Interviewer: The starting design is an antibody Fv against a flavin reductase from Micromonosporaceae.

Target: MEEHLPERPSWDCGKCGEAWPCAIAKVNLSIEYLGGRSALLLYLGIQHWEAFDDYTASGAIPADLHERFLGWVR

Starting design: VH: QVQLVQSGAEVKKPGSSVKVSCKASGYTSDYSHISWVRQAPGQGLEYLGYINEGNRLKNYNDKFKGRVTITADKSTSTAYMELSSLRSEDTAVYYCARNYIKDGKELDQVWGQGTMVTVSS VL: DVVMTQSPLSLPVTLGQPASISCRSSQSSSSIFNPPVYYWFQQRPGQSPRRLIYKASNRDSGVPDRFSGSGSGTDFTLKISRVEAEDVGVYYCMQLFQNTQTFGQGTKLEIK

This is the structural model for those sequences.
Amino acid sequence: MEEHLPERPSWDCGKCGEAWPCAIAKVNLSIEYLGGRSALLLYLGIQHWEAFDDYTASGAIPADLHERFLGWVR
Amino acid sequence: QVQLVQSGAEVKKPGSSVKVSCKASGYTSDYSHISWVRQAPGQGLEYLGYINEGNRLKNYNDKFKGRVTITADKSTSTAYMELSSLRSEDTAVYYCARNYIKDGKELDQVWGQGTMVTVSS
Amino acid sequence: DVVMTQSPLSLPVTLGQPASISCRSSQSSSSIFNPPVYYWFQQRPGQSPRRLIYKASNRDSGVPDRFSGSGSGTDFTLKISRVEAEDVGVYYCMQLFQNTQTFGQGTKLEIK
């Protein structure tokens, strides 16, 4: 089983190195939260704010952070 | 004891380029950002851009797009800022600043001593 | 483009008296999910800048507690409860919005 979890404070995927959530992480989260869209959005919203704080501490915040974390959820 | 040491002052002709170095000592370099800021004589601070040391992501102030290049060498803990096509209005002190992050929390910001770049014919 | 406006630009203060510097952002709106973040810097004569306040109100390590930051929305204030001789210098506010840092013009604090 592949673990595609974020590394902090970079918020890059620890497995593949892409910006988290990577493509595989999105698939895994969709399966984990099957039928629970609201729960997935709550989880990702929390992760978004933790990432926002980490990026703020680093001195630059990606412009699309909210879209990146939440905008892919259907 | 985190310190940033910048390269020495430079005198350049218009149209040339300058590359300023910023070497870090006394801390780990994981997942930190290095920002570059300049200050023309008697003027305020002006942001140039940054590089993320861990993943090489970078962004530049649009005012300087096409003229500024920021790079980093993780093996020597050194960041570089290169400004091309120099003009007299680029005369300024150039500073590097580094945020470093430990265990997901920002702890400190450190500034280099500044590098005077004078552009004159 | 965002403009950060400081007031006053020149601030003569008597030793031991309080000082207050205002900063306003021209940014009229932002998503609640991607807010701007505000900072204060000090530059003593002949020195590099030094961050004093991060995220509007948090003091950096080693910054005396006579410095405090406050504000919300687009209006922010740096206060010094009792000015000391070592506080002479230029103070800058800065907005971090997404990947862009924008400094104010600076406020020169001097002892009268």

How does it sit?

Designer: All structures and outcomes here are computed, not measured, and real binding may differ. With each chain numbered sequentially, the light chain lies along the target's helix from His48 to Thr56 and pairs backbones with target Ile61 in the following loop. The heavy chain covers target Ala57 and Ser58 and reaches target Pro9 and Ser10.

Interviewer: Heavy Tyr31 rests on that proline and serine. After heavy Y31D, how well does the antibody bind?

Designer: Probably about as well as before, by prediction, so the start remains the incumbent, our best so far. Aspartate keeps only the contact with target Pro9, suggesting the ring adds little.

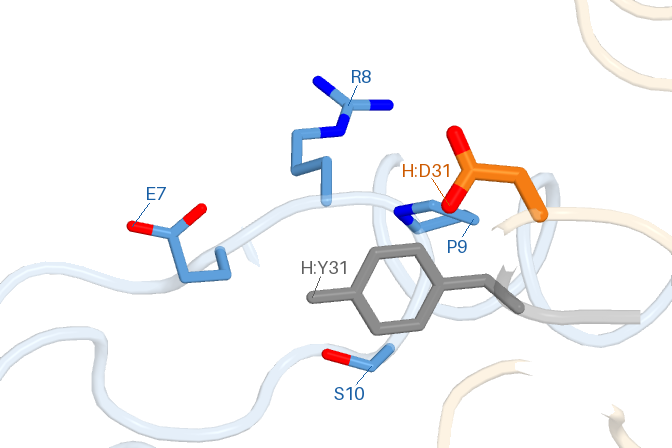
Heavy Y31D near target Pro9 and Ser10, with the old side chain gray, the new orange and target residues blue. Only one of the repeated predictions is pictured each time, with dashes for its possible hydrogen bonds; the text counts only contacts that most of the models share.

Interviewer: Heavy His33 touches target Ser58, while light Gln98 bonds to target Ile61 and touches Ala63. With heavy H33A/light Q98E, does the hold change?

Designer: Yes, it is predicted to hold better and becomes the incumbent. Alanine only grazes target Ser58, and glutamate keeps glutamine's contacts. Less crowding may help, but either mutation could be responsible.

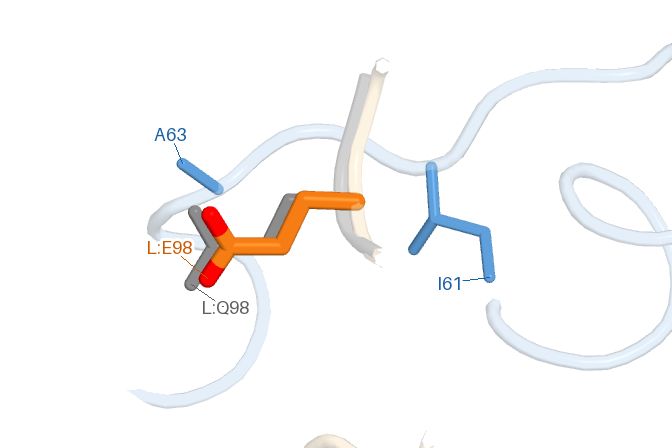
Light Q98E beside target Ile61 and Ala63.

Interviewer: Light Phe33 leans on target His66, its backbone bonding to target His48. Light Glu98 pairs with target Ile61. What would you expect from light F33H/E98W?

Designer: Expect much weaker binding. No reliable pose emerges, so I can only suggest that histidine is too polar or tryptophan too bulky.

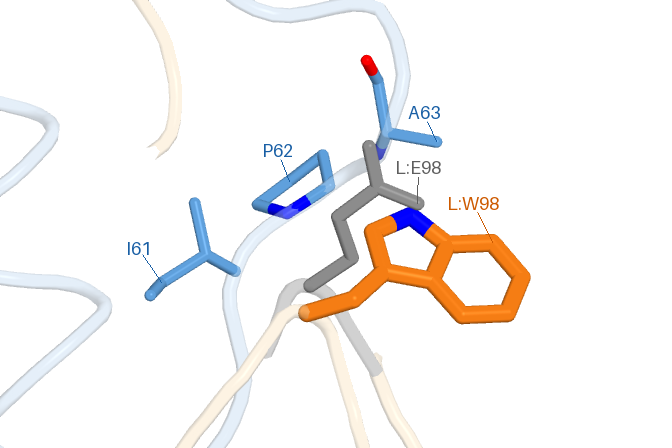
Light E98W beside target Ile61, Pro62 and Ala63.

Interviewer: Heavy Ser32 grazes target Ser58, and light Leu96 lies against target Ala60 and Ile61. Would heavy S32N/light L96E strengthen the grip?

Designer: No, the predicted grip weakens sharply, and the antibody cannot be placed confidently. Burying a charge against nonpolar residues is a plausible cause, though the mutations aren't separated.

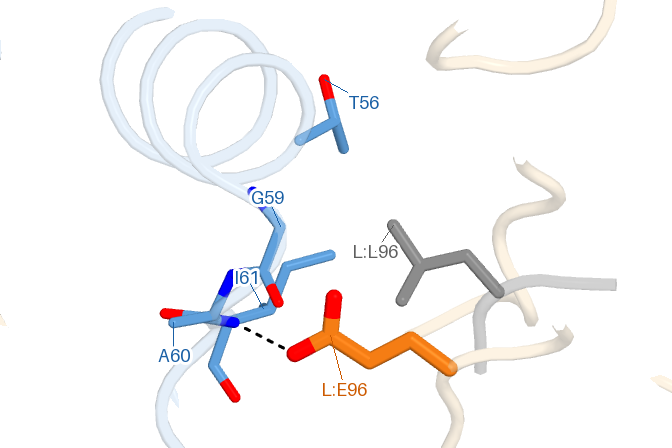
Light L96E among target Thr56, Gly59, Ala60 and Ile61.

Interviewer: Heavy Asn99 hydrogen-bonds to the backbone of target Ala57, and light Glu98 contacts target Ile61 and Ala63. Should heavy N99R/light E98A improve things?

Designer: No, expect a decline. Arginine touches target Ala57 without the bond, and alanine keeps its backbone pairing but leaves target Ala63. Light Asn99 also loses its bond to target Ile61. Any of these losses might matter.

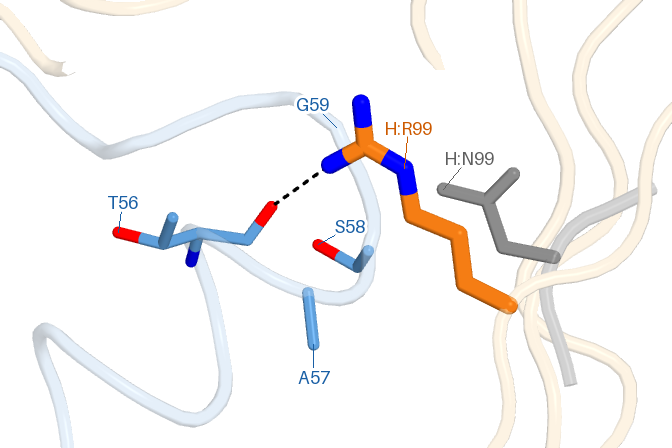
Heavy N99R near target Ala57 and Ser58.

Interviewer: Heavy Asn52 skims target Ser58, and light Pro35 nestles against target Trp49 and Phe52. How is binding after heavy N52D/light P35T?

Designer: Predicted to be far poorer, with no dependable pose. Proline may both shape its loop and suit those aromatic faces, although the new heavy-chain charge could also hurt.

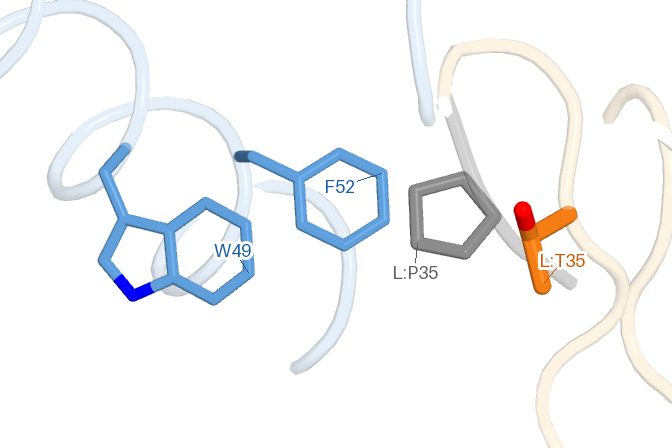
Light P35T beside target Trp49 and Phe52.

Interviewer: Light Asn99 pairs backbones with target Ile61. If we swap in light N99S, does it hold any differently?

Designer: Not really; the prediction is about the same, and the incumbent stays. Serine keeps the pairing, which presumably doesn't require asparagine's side chain.

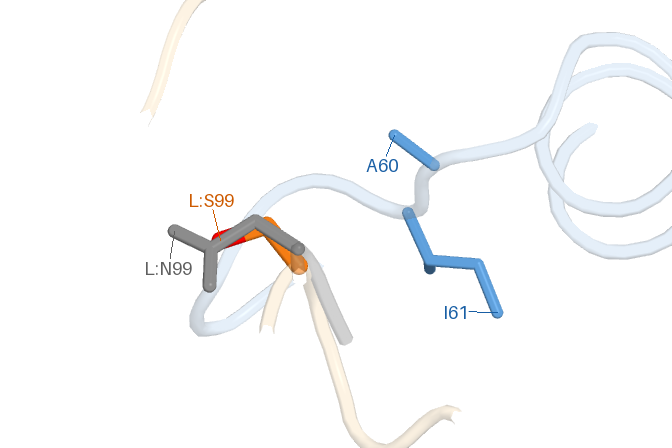
Light N99S beside target Ala60 and Ile61.

Interviewer: Heavy Arg56 forms a salt bridge with target Asp12, and light Phe33 meets target His48 and His66. What about heavy R56K/light F33S?

Designer: Expect far weaker binding, and the pose is uncertain. Lysine preserves the charge whereas serine discards the ring, so I suspect the light mutation more, without proof.

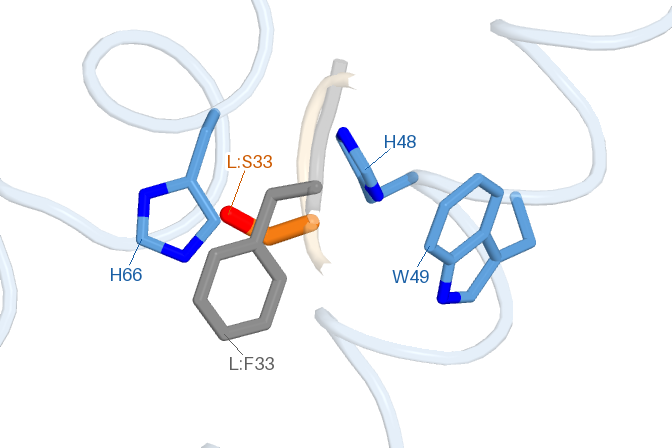
Light F33S near target His48, Trp49 and His66.

Interviewer: Light Glu98 contacts target Ile61 and Ala63, while light Gln101 now hardly reaches target Gly59. Would light E98G/Q101I tighten the grip?

Designer: No, the modelled grip weakens. Glycine keeps the backbone bond but loses target Ala63, and isoleucine stays marginal. Heavy Leu57 gains contact with target Tyr55, perhaps too little to offset a floppier light loop.

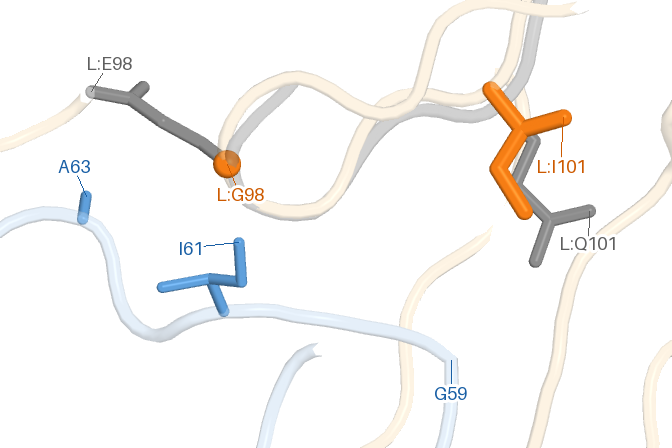
Light E98G/Q101I near target Gly59, Ile61 and Ala63.

Interviewer: Heavy Ala33 grazes target Ser58, and light Phe33 engages target His48 and His66. Should we expect improvement from heavy A33G/light F33Y?

Designer: Yes, improvement is expected, and this becomes the incumbent. Both positions keep their contacts, while heavy Tyr50 now presses on target Ser58 and hydrogen-bonds to its side chain and backbone. Glycine may make room for that, but the credit belongs to the pair.

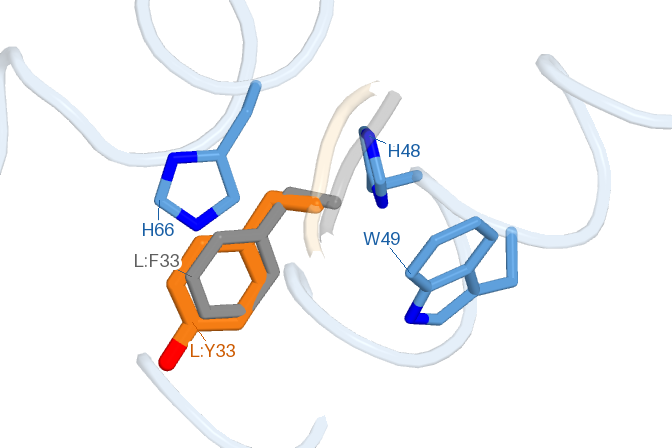
Light F33Y near target His48, Trp49 and His66.

Interviewer: Heavy Asn99 bonds to target Ala57, and light Pro35 sits on target Trp49 and Phe52. How well does heavy N99I/light P35M bind?

Designer: Much less well, by prediction, and without a trustworthy pose. Isoleucine's side chain cannot hydrogen-bond and methionine lacks proline's rigidity, so either could be costly.

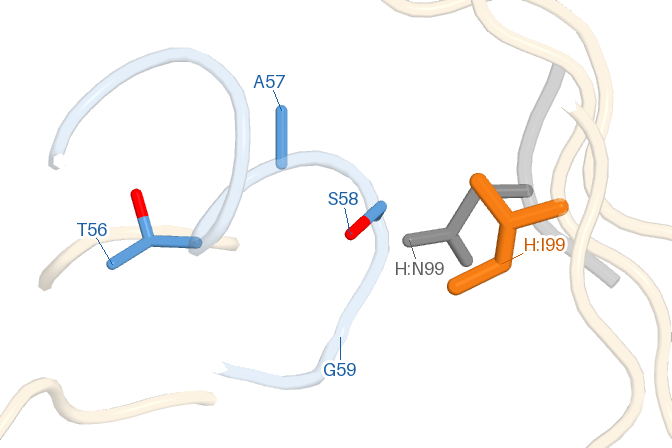
Heavy N99I near target Ala57 and Ser58.

Interviewer: Light Tyr33 bonds to target His48 and leans on His66. Does light Y33V alone change the hold?

Designer: Yes, it loses much of its predicted hold. Valine still touches target His66, but the bond to His48 disappears. A large ring probably positions the backbone in a way that a short, branched side chain cannot.

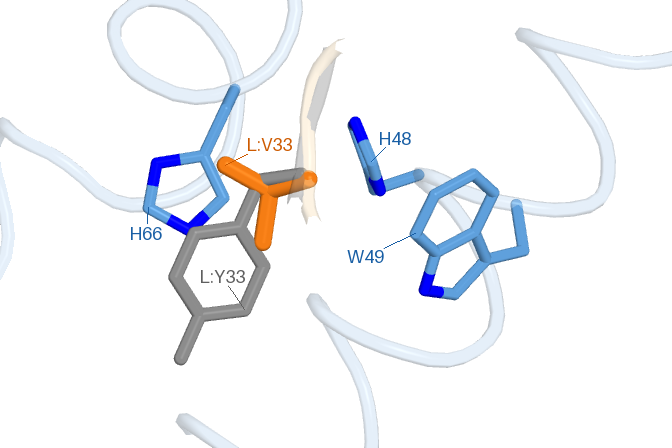
Light Y33V near target His48, Trp49 and His66.

Interviewer: Light Asn99 still pairs with target Ile61. What would you expect from light N99S on the present incumbent?

Designer: Expect stronger binding, making this the new incumbent. Serine keeps the pairing and adds a side-chain hydrogen bond to the backbone of target Ile61. That bond is absent in the earlier round, so the intervening mutations may have shifted the fit.

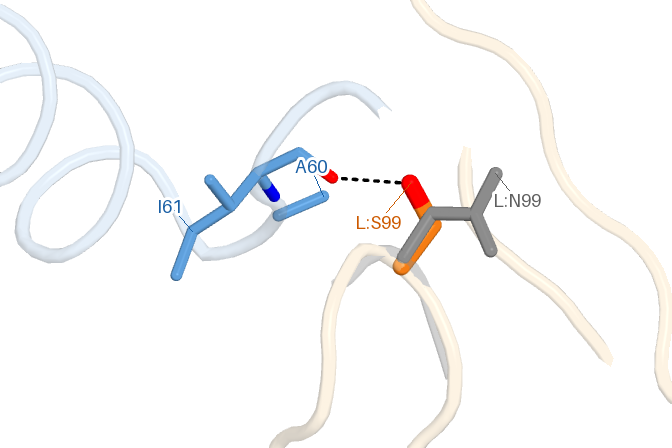
Light N99S beside target Ala60 and Ile61.

Interviewer: Heavy Asn55 touches target Ser10 and Tyr55, and light Ser99 bonds to target Ile61. Would heavy N55Q/light S99H strengthen the grip?

Designer: No, the computed grip is far weaker. Glutamine keeps target Tyr55 and bonds to target Pro9 and Ser58, but histidine trades its bonds for contact with target Ala63. Heavy Tyr31 leaves target Pro9. At target Ala57, heavy Asn99 loses its bond and heavy Glu106 its contact, though heavy Leu107 moves in. The interface seems to shift off its anchors.

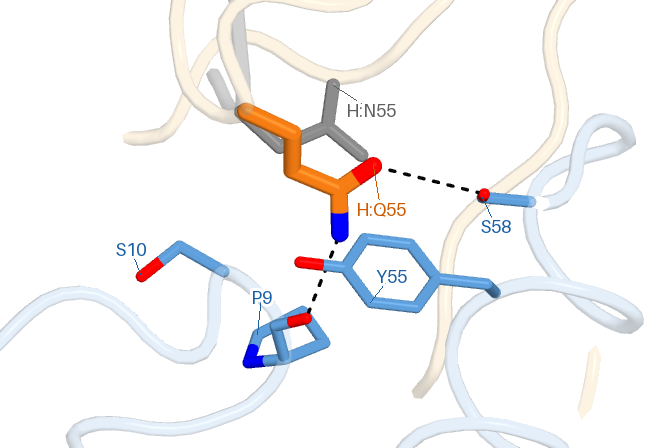
Heavy N55Q among target Pro9, Ser10, Tyr55 and Ser58.

Interviewer: Heavy Leu57 covers target Ala60, Ile61 and Pro62, while light Tyr39 brushes target Thr56. Should heavy L57G/light Y39D bring improvement?

Designer: No, expect a steep decline, with no convincing pose. Glycine removes a nonpolar surface, and aspartate may disturb the antibody's own packing.

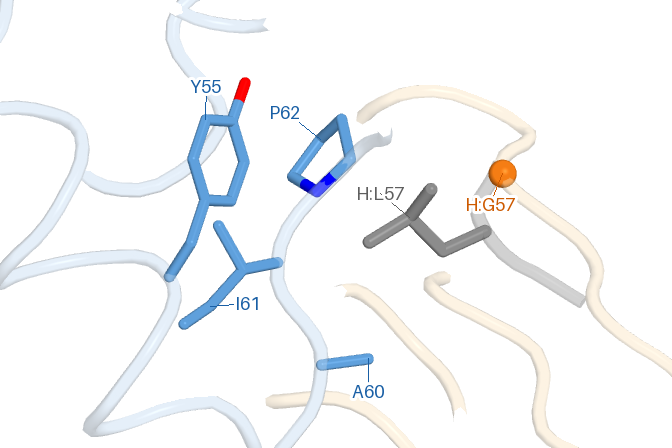
Heavy L57G near target Ala60, Ile61 and Pro62.

Interviewer: Heavy Tyr31 rests on target Pro9 and Ser10, and heavy Ile101 on target Ala57. How is binding after heavy Y31L/I101F?

Designer: Predicted to be about as before, so the incumbent stays. Leucine only skims target Pro9 and Ser58. Phenylalanine keeps target Ala57, where heavy Leu107 replaces heavy Glu106, and heavy Tyr50 loses its bond to the side chain of target Ser58. Gains and losses may cancel.

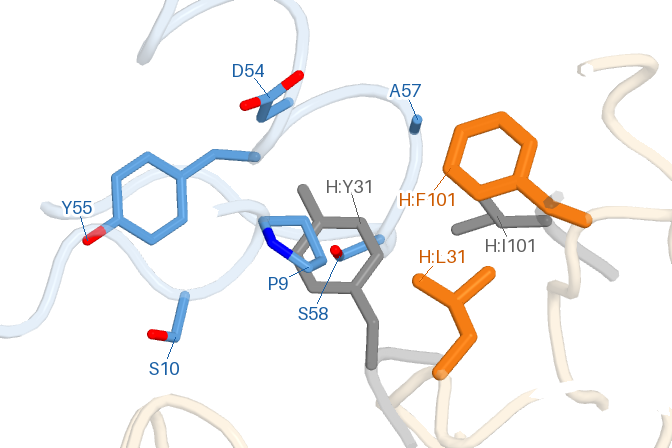
Heavy Y31L/I101F near target Pro9, Ser10, Ala57 and Ser58.

Interviewer: Heavy Gly54 grazes target Ser10 and Asp12, while heavy Asn99 bonds to target Ala57 and touches Ser58. What do you expect from heavy G54A/N99S?

Designer: Expect weaker binding. Alanine remains peripheral, and serine scarcely reaches target Ala57, probably being too short for the bond. Light Glu98 no longer sits near the like charge of target Asp64, but that apparently doesn't compensate.

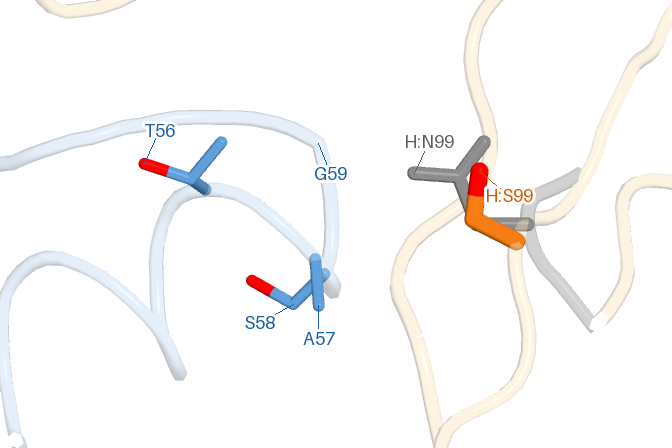
Heavy N99S near target Ala57 and Ser58.

Interviewer: Heavy Leu57 spans target Ala60 to Pro62, and light Tyr33 meets target His48 and His66. Does heavy L57Y/light Y33I hold differently?

Designer: Yes, its predicted hold is far weaker. The new tyrosine touches only target Pro62, and light Ser99 loses its side-chain bond. Isoleucine keeps target His66 but loses His48, as valine does, so the missing ring likely contributes.

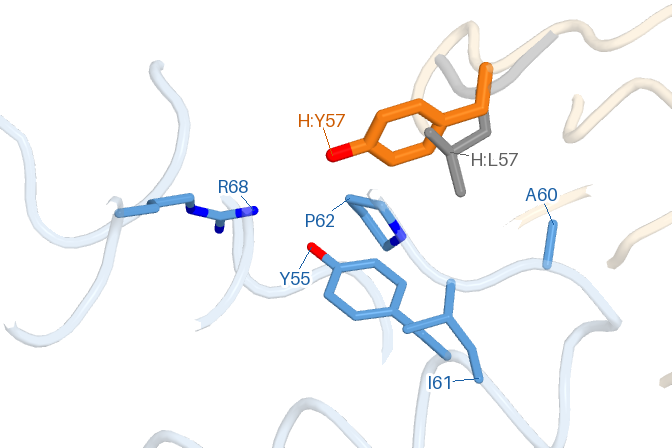
Heavy L57Y near target Ala60, Ile61 and Pro62.

Interviewer: Which design ranks best overall?

Designer: The one carrying heavy H33G and light F33Y/Q98E/N99S, which is predicted to bind far better than the start, with a confidently modelled interface.

Its sequence: VH: QVQLVQSGAEVKKPGSSVKVSCKASGYTSDYSGISWVRQAPGQGLEYLGYINEGNRLKNYNDKFKGRVTITADKSTSTAYMELSSLRSEDTAVYYCARNYIKDGKELDQVWGQGTMVTVSS VL: DVVMTQSPLSLPVTLGQPASISCRSSQSSSSIYNPPVYYWFQQRPGQSPRRLIYKASNRDSGVPDRFSGSGSGTDFTLKISRVEAEDVGVYYCMQLFESTQTFGQGTKLEIK

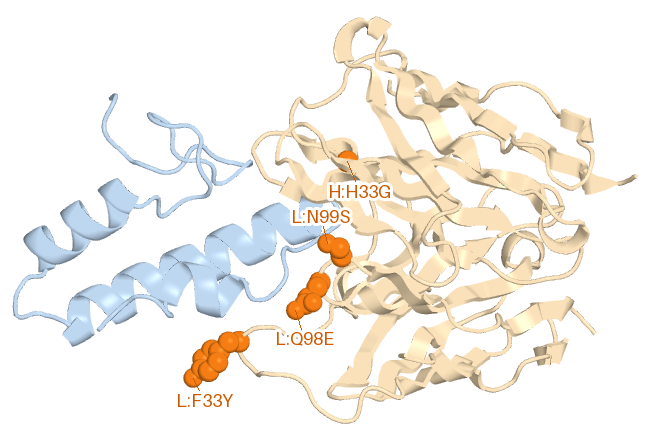
The whole final complex, with the target pale blue, the binder pale orange and side chains that differ from the start as orange spheres.

Interviewer: What does this target want from a binder?

Designer: The predictions favor tyrosine or phenylalanine at light 33, against target His48 and His66, and serine at light 99 where it can reach the backbone of target Ile61. Single mutations support both.

Paired mutations give less certain support to proline at light 35 against target Trp49 and Phe52, leucines at light 96 and heavy 57 around target Ala60 and Ile61, and asparagine at heavy 99 bonding to target Ala57. They also favor glutamate at light 98 and a tiny residue at heavy 33, with heavy Tyr50 engaging target Ser58. Salt bridges join heavy Arg56 to target Asp12 and light Lys55 to target Asp53, though neither is tested alone. Heavy 31 and 101 look tolerant.

The predictions argue against removing the ring at light 33, putting charge against the nonpolar part of the target's loop, and sacrificing hydrogen bonds to the backbone of target Ala57 or Ile61.